The target is the tail terminator from Chloroflexi bacterium ADurb.Bin360.

Target sequence: MPRVTLPEIVDAVADKLRLATVIMPGELVARAFTVQSYDELTEAIQDLPTIQVYPELEQVDANGVTDRTTLKVGTQHAQVVLTIRTFARQRSHLADDMAAAVKCWDMVDKVLEDVSTDCLPFFDLTGIRAFNWTATFTPFQYGNVTYAGVEHTLNLEVY

Starting minibinder sequence: SFDDEELDYIAKALAKVFPGAVEVTPEELDDDDGLVVTVKLSDGDRIRILYDPETDNFSIEFDH

Predicted structure:
Amino acid sequence: MPRVTLPEIVDAVADKLRLATVIMPGELVARAFTVQSYDELTEAIQDLPTIQVYPELEQVDANGVTDRTTLKVGTQHAQVVLTIRTFARQRSHLADDMAAAVKCWDMVDKVLEDVSTDCLPFFDLTGIRAFNWTATFTPFQYGNVTYAGVEHTLNLEVY
Amino acid sequence: SFDDEELDYIAKALAKVFPGAVEVTPEELDDDDGLVVTVKLSDGDRIRILYDPETDNFSIEFDH
Repeated sequence: MPRVTLPEIVDAVADKLRLATVIMPGELVARAFTVQSYDELTEAIQDLPTIQVYPELEQVDANGVTDRTTLKVGTQHAQVVLTIRTFARQRSHLADDMAAAVKCWDMVDKVLEDVSTDCLPFFDLTGIRAFNWTATFTPFQYGNVTYAGVEHTLNLEVY
Repeated sequence: SFDDEELDYIAKALAKVFPGAVEVTPEELDDDDGLVVTVKLSDGDRIRILYDPETDNFSIEFDH
């Protein structure tokens, strides 16, 4: 069995998110998220809503010790942490920002929940043994613009 | 702090986001410590949204 690589994990998660749609506040028709993975991150956010999926700079091995080299180990399981940052709209009015962020959260969270209850392999990628996530609603600075949105932190156990 | 017009707008905006919302009640916390919005759903469940103006973060809690 080939060991999964970090780019493969990021792309597998991003591919699931590319299937999602959202009806943003004030809209009647669902539209897709623009999803950018590890190698697709741009200098500016050009479309909204946009999801960026990328790994944390430091990863934690199975013993809770941070070691970036554990992402290349093919003989033992590792902990992988991904950030899923969803940009809903430019930050402006609290009510509209909250509404947009919640809509985006609902659809991203639903994707993760659906994967968690689906048949193996998780994210259609053999080697992911388990995962969990948390979400935080926080503004994001990207370039010179502040955005409203939601950040999911995805913790995966891989081997 | 929030005036009554802002609170009303918040309630209306969030009412459209949650299917089954029958009542949305925004409440400012004492001493400008934040905002709590309670969404009552048609099945009796509640959702609480807690906004912290110092961090500009919010969180969502589900009561079942």

All structures and binding changes described here are computational predictions, not laboratory measurements.

The first candidate changes the binder's Ile10 to Trp, and predicted affinity decreases sharply. Ile10 sits in the binder's first helix and rests against the target's Ala95. With Trp, the binder can no longer be placed reliably on the target, possibly because the indole ring is too bulky for such a close approach.

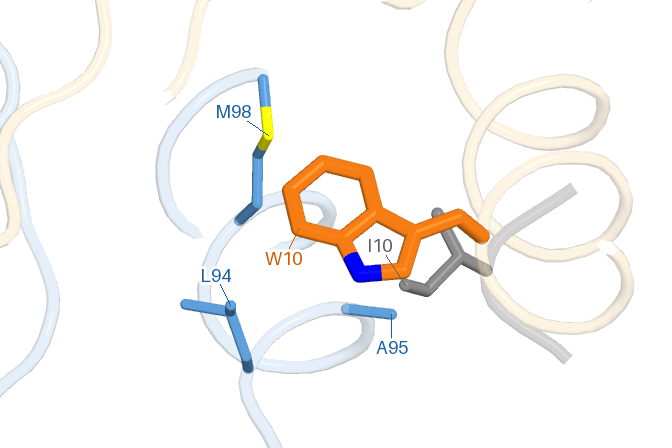
Ile10 to Trp near the target's Leu94, Ala95 and Met98, with the old side chain in gray, the new one in orange and target residues in blue. Only one of the repeated predictions is pictured each time, with dashes for its possible hydrogen bonds; the discussion ignores those that don't recur across predictions.

The next candidate combines Ile10 to Leu, Val17 to Ala and Phe62 to Tyr. It is a far poorer predicted binder, with no dependable bound structure. In the working design, Ile10 meets the target's Ala95, Val17 lies against Ala99, Val102 and Lys103, and Phe62, in the fourth strand, touches Trp105. Any of these contacts could be disturbed, so no single mutation takes the blame.

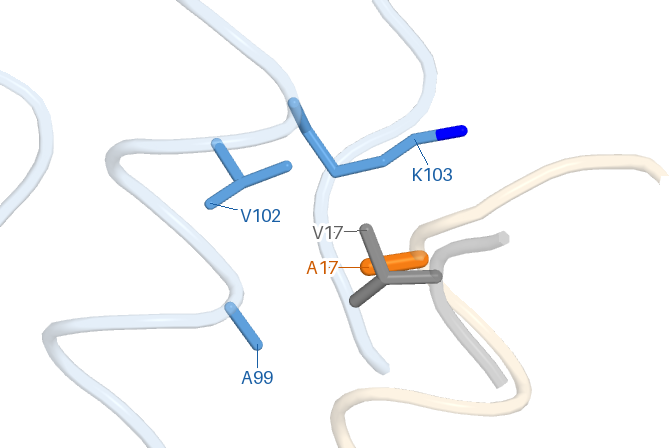
Val17 to Ala beside the target's Ala99, Val102 and Lys103.

Mutating the binder's Tyr51 to Ile is computed to be very unfavorable. Tyr51 projects from the third strand onto the target's Leu94, and the mutant's placement is uncertain. Ile is hydrophobic and suits a strand, but it evidently cannot stand in for Tyr here.

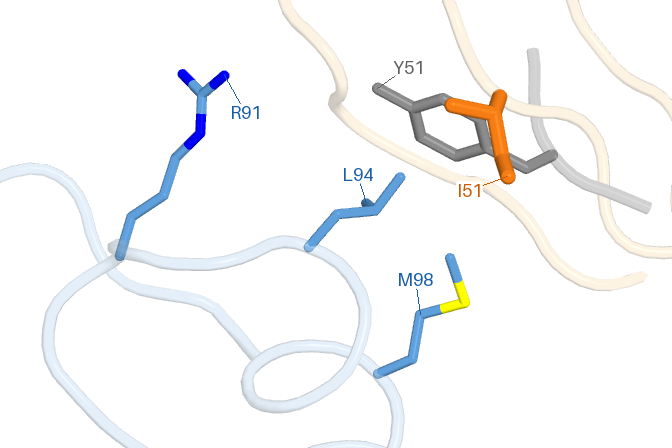
Tyr51 to Ile near the target's Arg91, Leu94 and Met98.

With Phe18 to Tyr, predicted binding is greatly reduced. Phe18 lies in the loop just after the binder's first helix and contacts the target's Val102. The model finds no clear docking arrangement for the mutant, perhaps because the added hydroxyl fits poorly in nonpolar surroundings.

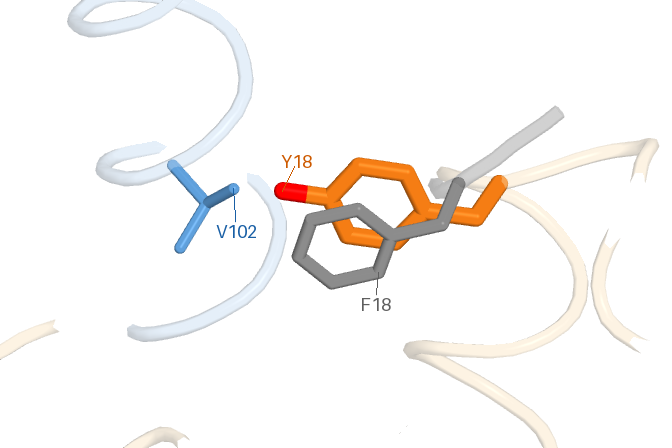
Phe18 to Tyr next to the target's Val102.

Changing Ile60 to Trp makes a much poorer predicted binder. From the binder's fourth strand, Ile60 touches the target's Val102 and Phe137. No trustworthy complex emerges with Trp, which suggests that this space suits a compact side chain better than a large, rigid ring.

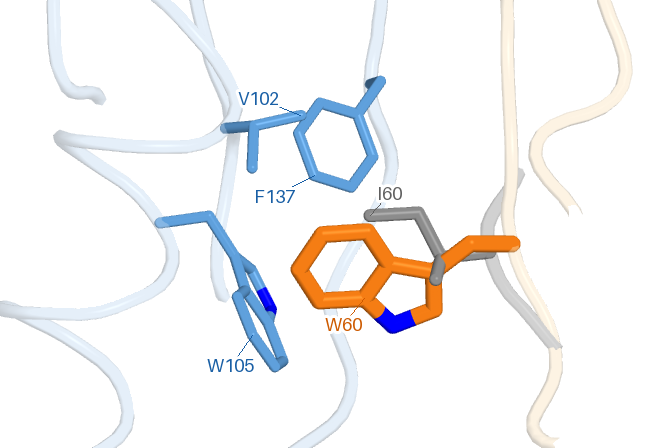
Ile60 to Trp among the target's Val102, Trp105 and Phe137.

Another candidate takes Tyr51 to Leu, and predicted affinity decreases steeply. The original ring lies against the target's Leu94, while the mutant has no well-defined position on the target. Leu branches farther from the backbone than Ile, so branching alone is unlikely to explain both results.

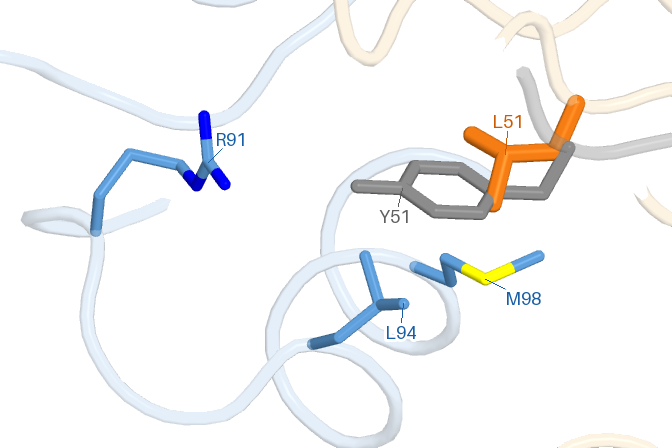
Tyr51 to Leu with the target's Arg91, Leu94 and Met98.

The mutation Phe58 to His is computed to be strongly unfavorable. Phe58, in the binder's fourth strand, nestles among the target's Met98, Ala101, Val102 and Phe137, and its backbone hydrogen-bonds to that of Phe137. With His, the bound arrangement becomes unreliable. The smaller, more polar ring probably matches this hydrophobic patch poorly.

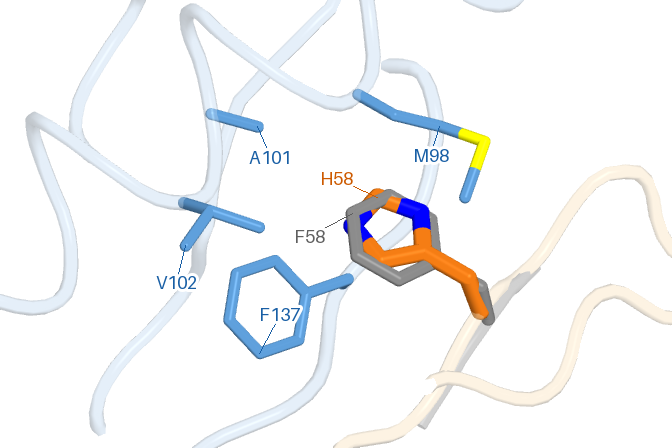
Phe58 to His among the target's Met98, Ala101, Val102 and Phe137.

For Tyr51 to Phe, predicted binding is severely reduced. Phe retains the ring that meets the target's Leu94, yet the complex cannot be modelled with confidence. Ile, Leu and Phe all lack the hydroxyl, so that group may matter, although Tyr51 shows no hydrogen bond to the target that would explain why.

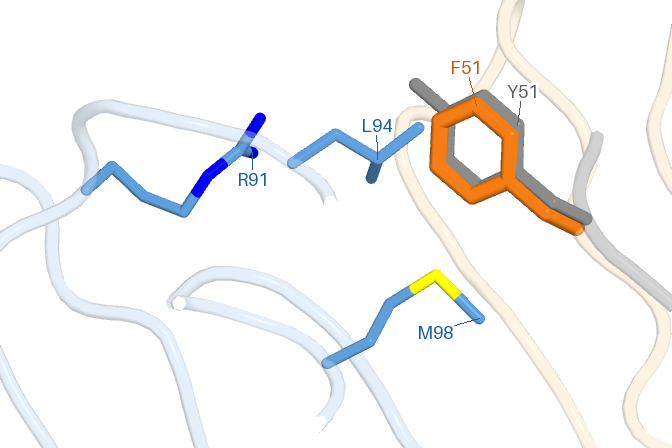
Tyr51 to Phe beside the target's Arg91, Leu94 and Met98.

A candidate carrying Phe2 to Leu, Phe18 to Ile and Asn57 to Asp is a much poorer predicted binder, and its docking is unresolved. In the working design, the loop residues Phe2 and Phe18 touch the target's Leu94 and Val102, respectively, while Asn57 in the fourth strand hydrogen-bonds to Thr138. The effects of removing the rings and adding a charge cannot be separated.

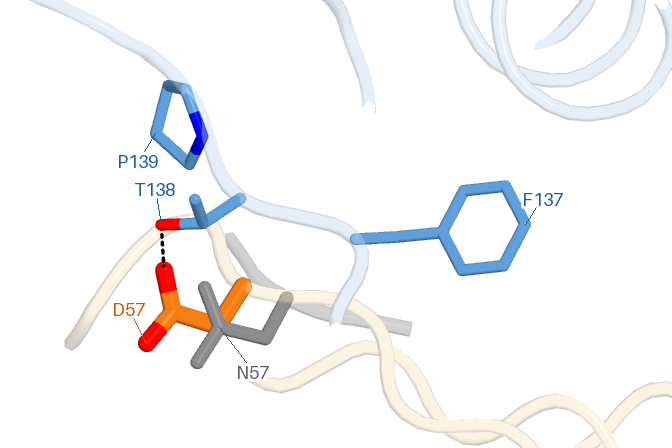
Asn57 to Asp near the target's Phe137, Thr138 and Pro139.

When Phe58 changes to Leu, predicted affinity decreases. Leu keeps the contacts with the target's Met98 and Phe137, including the backbone hydrogen bond, but no longer reaches Ala101 or Val102. The binder's Ile60 gains a contact with Trp105, which apparently does not compensate. Hydrophobic character seems enough to hold the binding arrangement, while the larger ring covers the patch more fully.

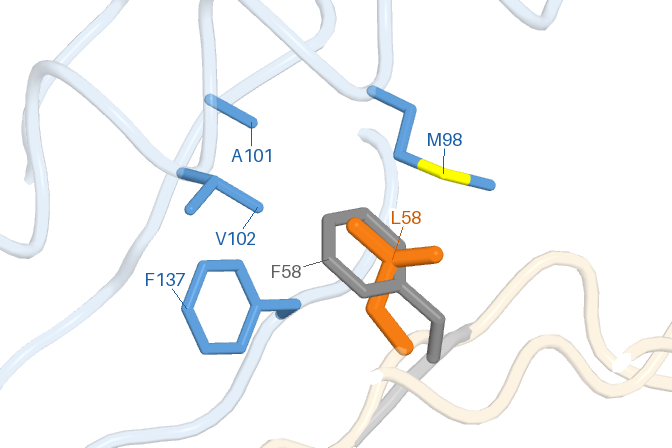
Phe58 to Leu against the target's Met98, Ala101, Val102 and Phe137.

Taking Phe18 to Val is computed to be highly unfavorable. The mutant has no reliable fit to the target, and Val may be too short to replace the ring against the target's Val102. Together with the Tyr result, this suggests that the position needs both bulk and a nonpolar tip.

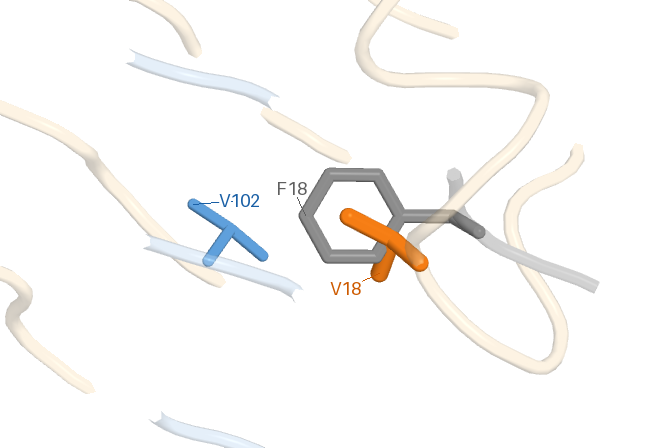
Phe18 to Val beside the target's Val102.

With Asn57 to Ser, predicted binding is improved, and this candidate becomes the working design. Ser still touches the target's Thr138 but gives up the hydrogen bond that Asn makes to it, and the binder's Ile60 loses contact with Val102. These losses do not explain the gain. A smaller residue might sit more easily beside the backbone pairing at position 58.

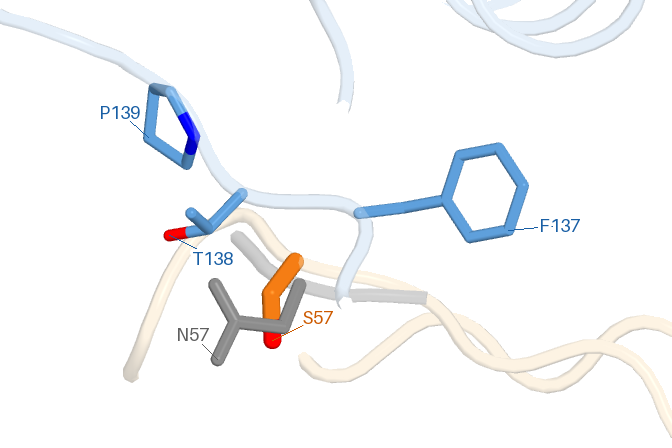
Asn57 to Ser alongside the target's Phe137, Thr138 and Pro139.

On this background, Phe58 to Arg gives a far poorer predicted binder that cannot be positioned with any certainty. The mutation replaces the ring lying among the target's Met98, Ala101, Val102 and Phe137 with a long, charged side chain. Burying that charge would probably be costly.

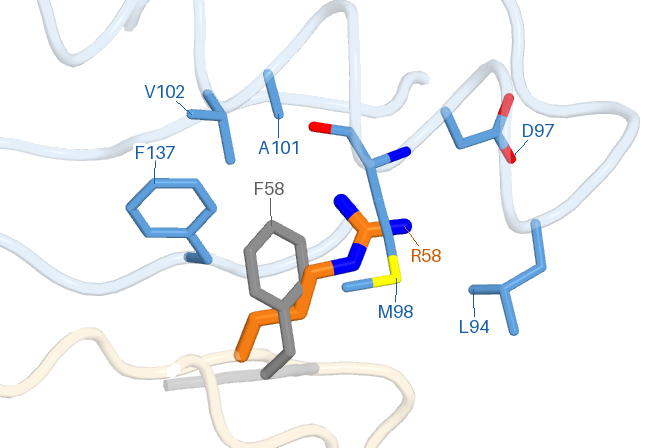
Phe58 to Arg near the target's Leu94, Asp97, Met98, Ala101, Val102 and Phe137.

Predicted affinity decreases when Leu14, in the binder's first helix, changes to Ile. Both residues touch the target's Met98, so the contacts do not account for the difference. Ile branches close to the backbone and is generally less comfortable in a helix, which may contribute.

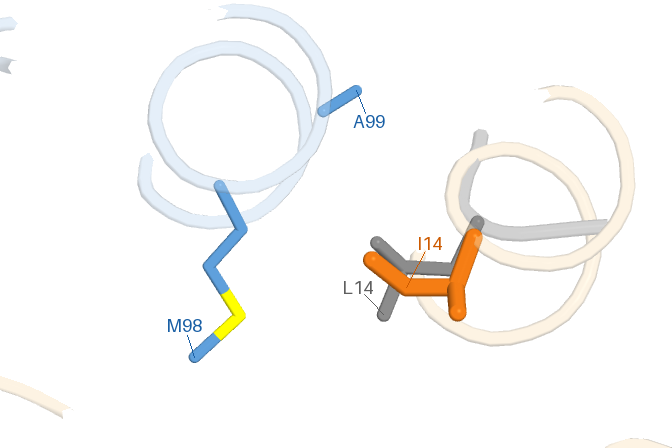
Leu14 to Ile by the target's Met98 and Ala99.

For Phe58 to Gln, predicted binding is drastically reduced, and no convincing complex remains. Gln offers a polar amide where Phe presents a ring to the target's Met98, Ala101, Val102 and Phe137. Since His and Arg fare similarly and Leu costs less, polarity appears more damaging here than reduced size.

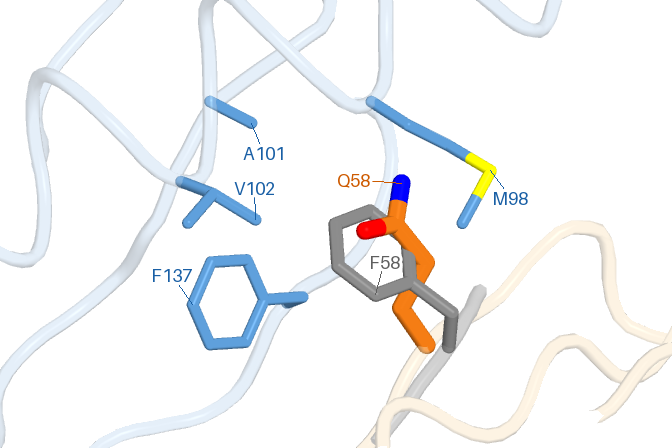
Phe58 to Gln among the target's Met98, Ala101, Val102 and Phe137.

The mutation Asp30 to Pro is computed to be favorable, and it joins Ser57 in the working design. Position 30 lies in a binder loop, and neither residue makes a consistent contact with the target. The effect is presumably indirect: Pro may stiffen the loop, or removing a negative charge from this acidic stretch may help.

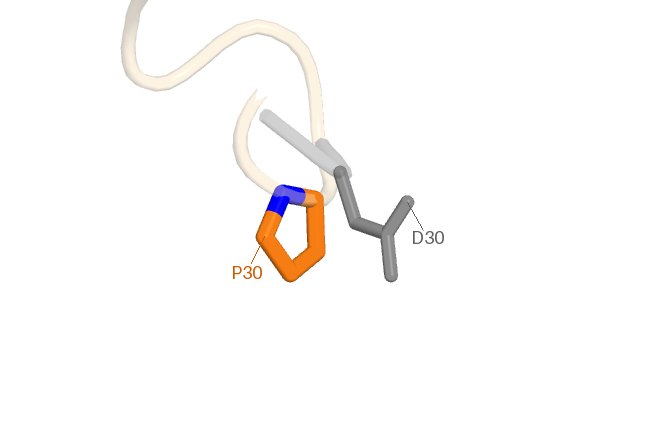
Asp30 to Pro, with no target residue close enough to be drawn.

Combining Tyr9 to Glu, Lys16 to Gln and Pro53 to Ala yields a better predicted binder, and all three mutations are carried forward. Tyr9, in the first helix, lies against the target's Ala95 and Asp96 and hydrogen-bonds to Asp96, whereas Glu only grazes Ala95. Helix position 16 and loop position 53 have no persistent target contact before or after, and the binder's Tyr51 loses a contact with Met98. The contacts leave the gain unexplained, and no one mutation can be credited, but Tyr9 is evidently dispensable in this combination.

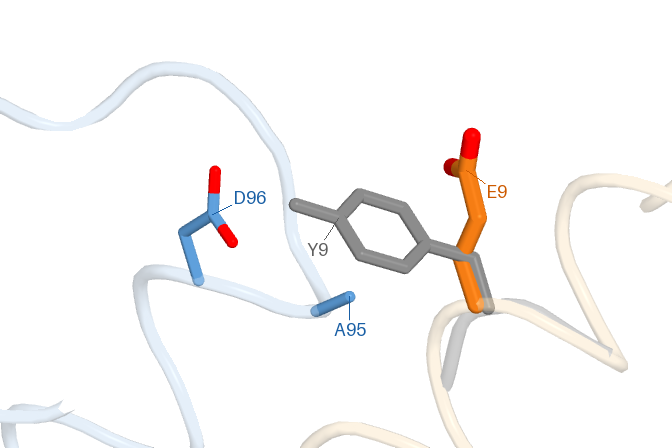
Tyr9 to Glu near the target's Ala95 and Asp96.

A candidate changes Asp56 to Leu, Ser57 to Leu and Phe58 to Leu, all in the binder's fourth strand, and predicted affinity decreases greatly. Leu56 still touches the target's Pro139 but cannot form Asp56's salt bridge to Arg91, while Leu57 stays against Thr138. Leu58 keeps Met98 and Phe137 but loses Ala101, Val102 and the backbone hydrogen bond. The binder's Ile60 again picks up Trp105. Phe58 to Leu alone costs less on the starting background, so the lost polar interactions may add to the damage.

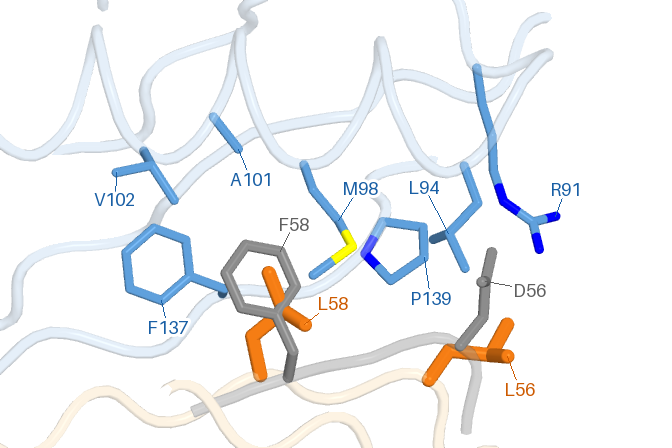
Phe58 to Leu and Asp56 to Leu with the target's Arg91, Leu94, Met98, Ala101, Val102, Phe137 and Pro139.

The best design overall carries Tyr9 to Glu, Lys16 to Gln, Asp30 to Pro, Pro53 to Ala and Asn57 to Ser. It is a far better predicted binder than the starting design, and its interface is modelled with confidence.

Final sequence: SFDDEELDEIAKALAQVFPGAVEVTPEELPDDDGLVVTVKLSDGDRIRILYDAETDSFSIEFDH

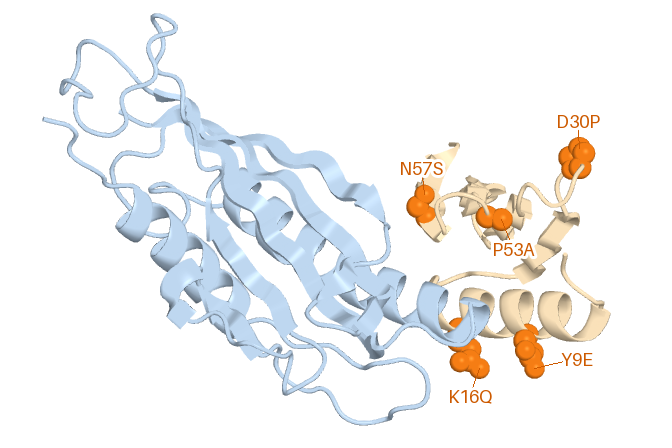
The whole final complex, with the target in pale blue, the binder in pale orange and the side chains that differ from the start as orange spheres.

For this target, the predictions favor close hydrophobic packing along its helix from Leu94 to Trp105 and against its strand residue Phe137. At the center, they favor Phe at binder position 58, with its backbone paired to Phe137. They also favor Phe18 against the target's Val102, Tyr51 against Leu94, and moderately sized aliphatic residues elsewhere: Ile10 at Ala95, Leu14 at Met98 and Ile60 at Phe137. The binder's Phe2, Ala13, Val17 and Phe62 complete this surface, though none is tested alone.

At the edge, the predictions favor a small Ser57 beside the target's Thr138 and, more tentatively, an acidic Asp56 facing Arg91. Side-chain hydrogen bonds to the target's Thr138 and Asp96 appear unnecessary, and Pro30 is favored away from the interface. The predictions argue against polar or charged residues at binder position 58, Trp at 10 or 60, and even conservative replacements at 14, 18 and 51.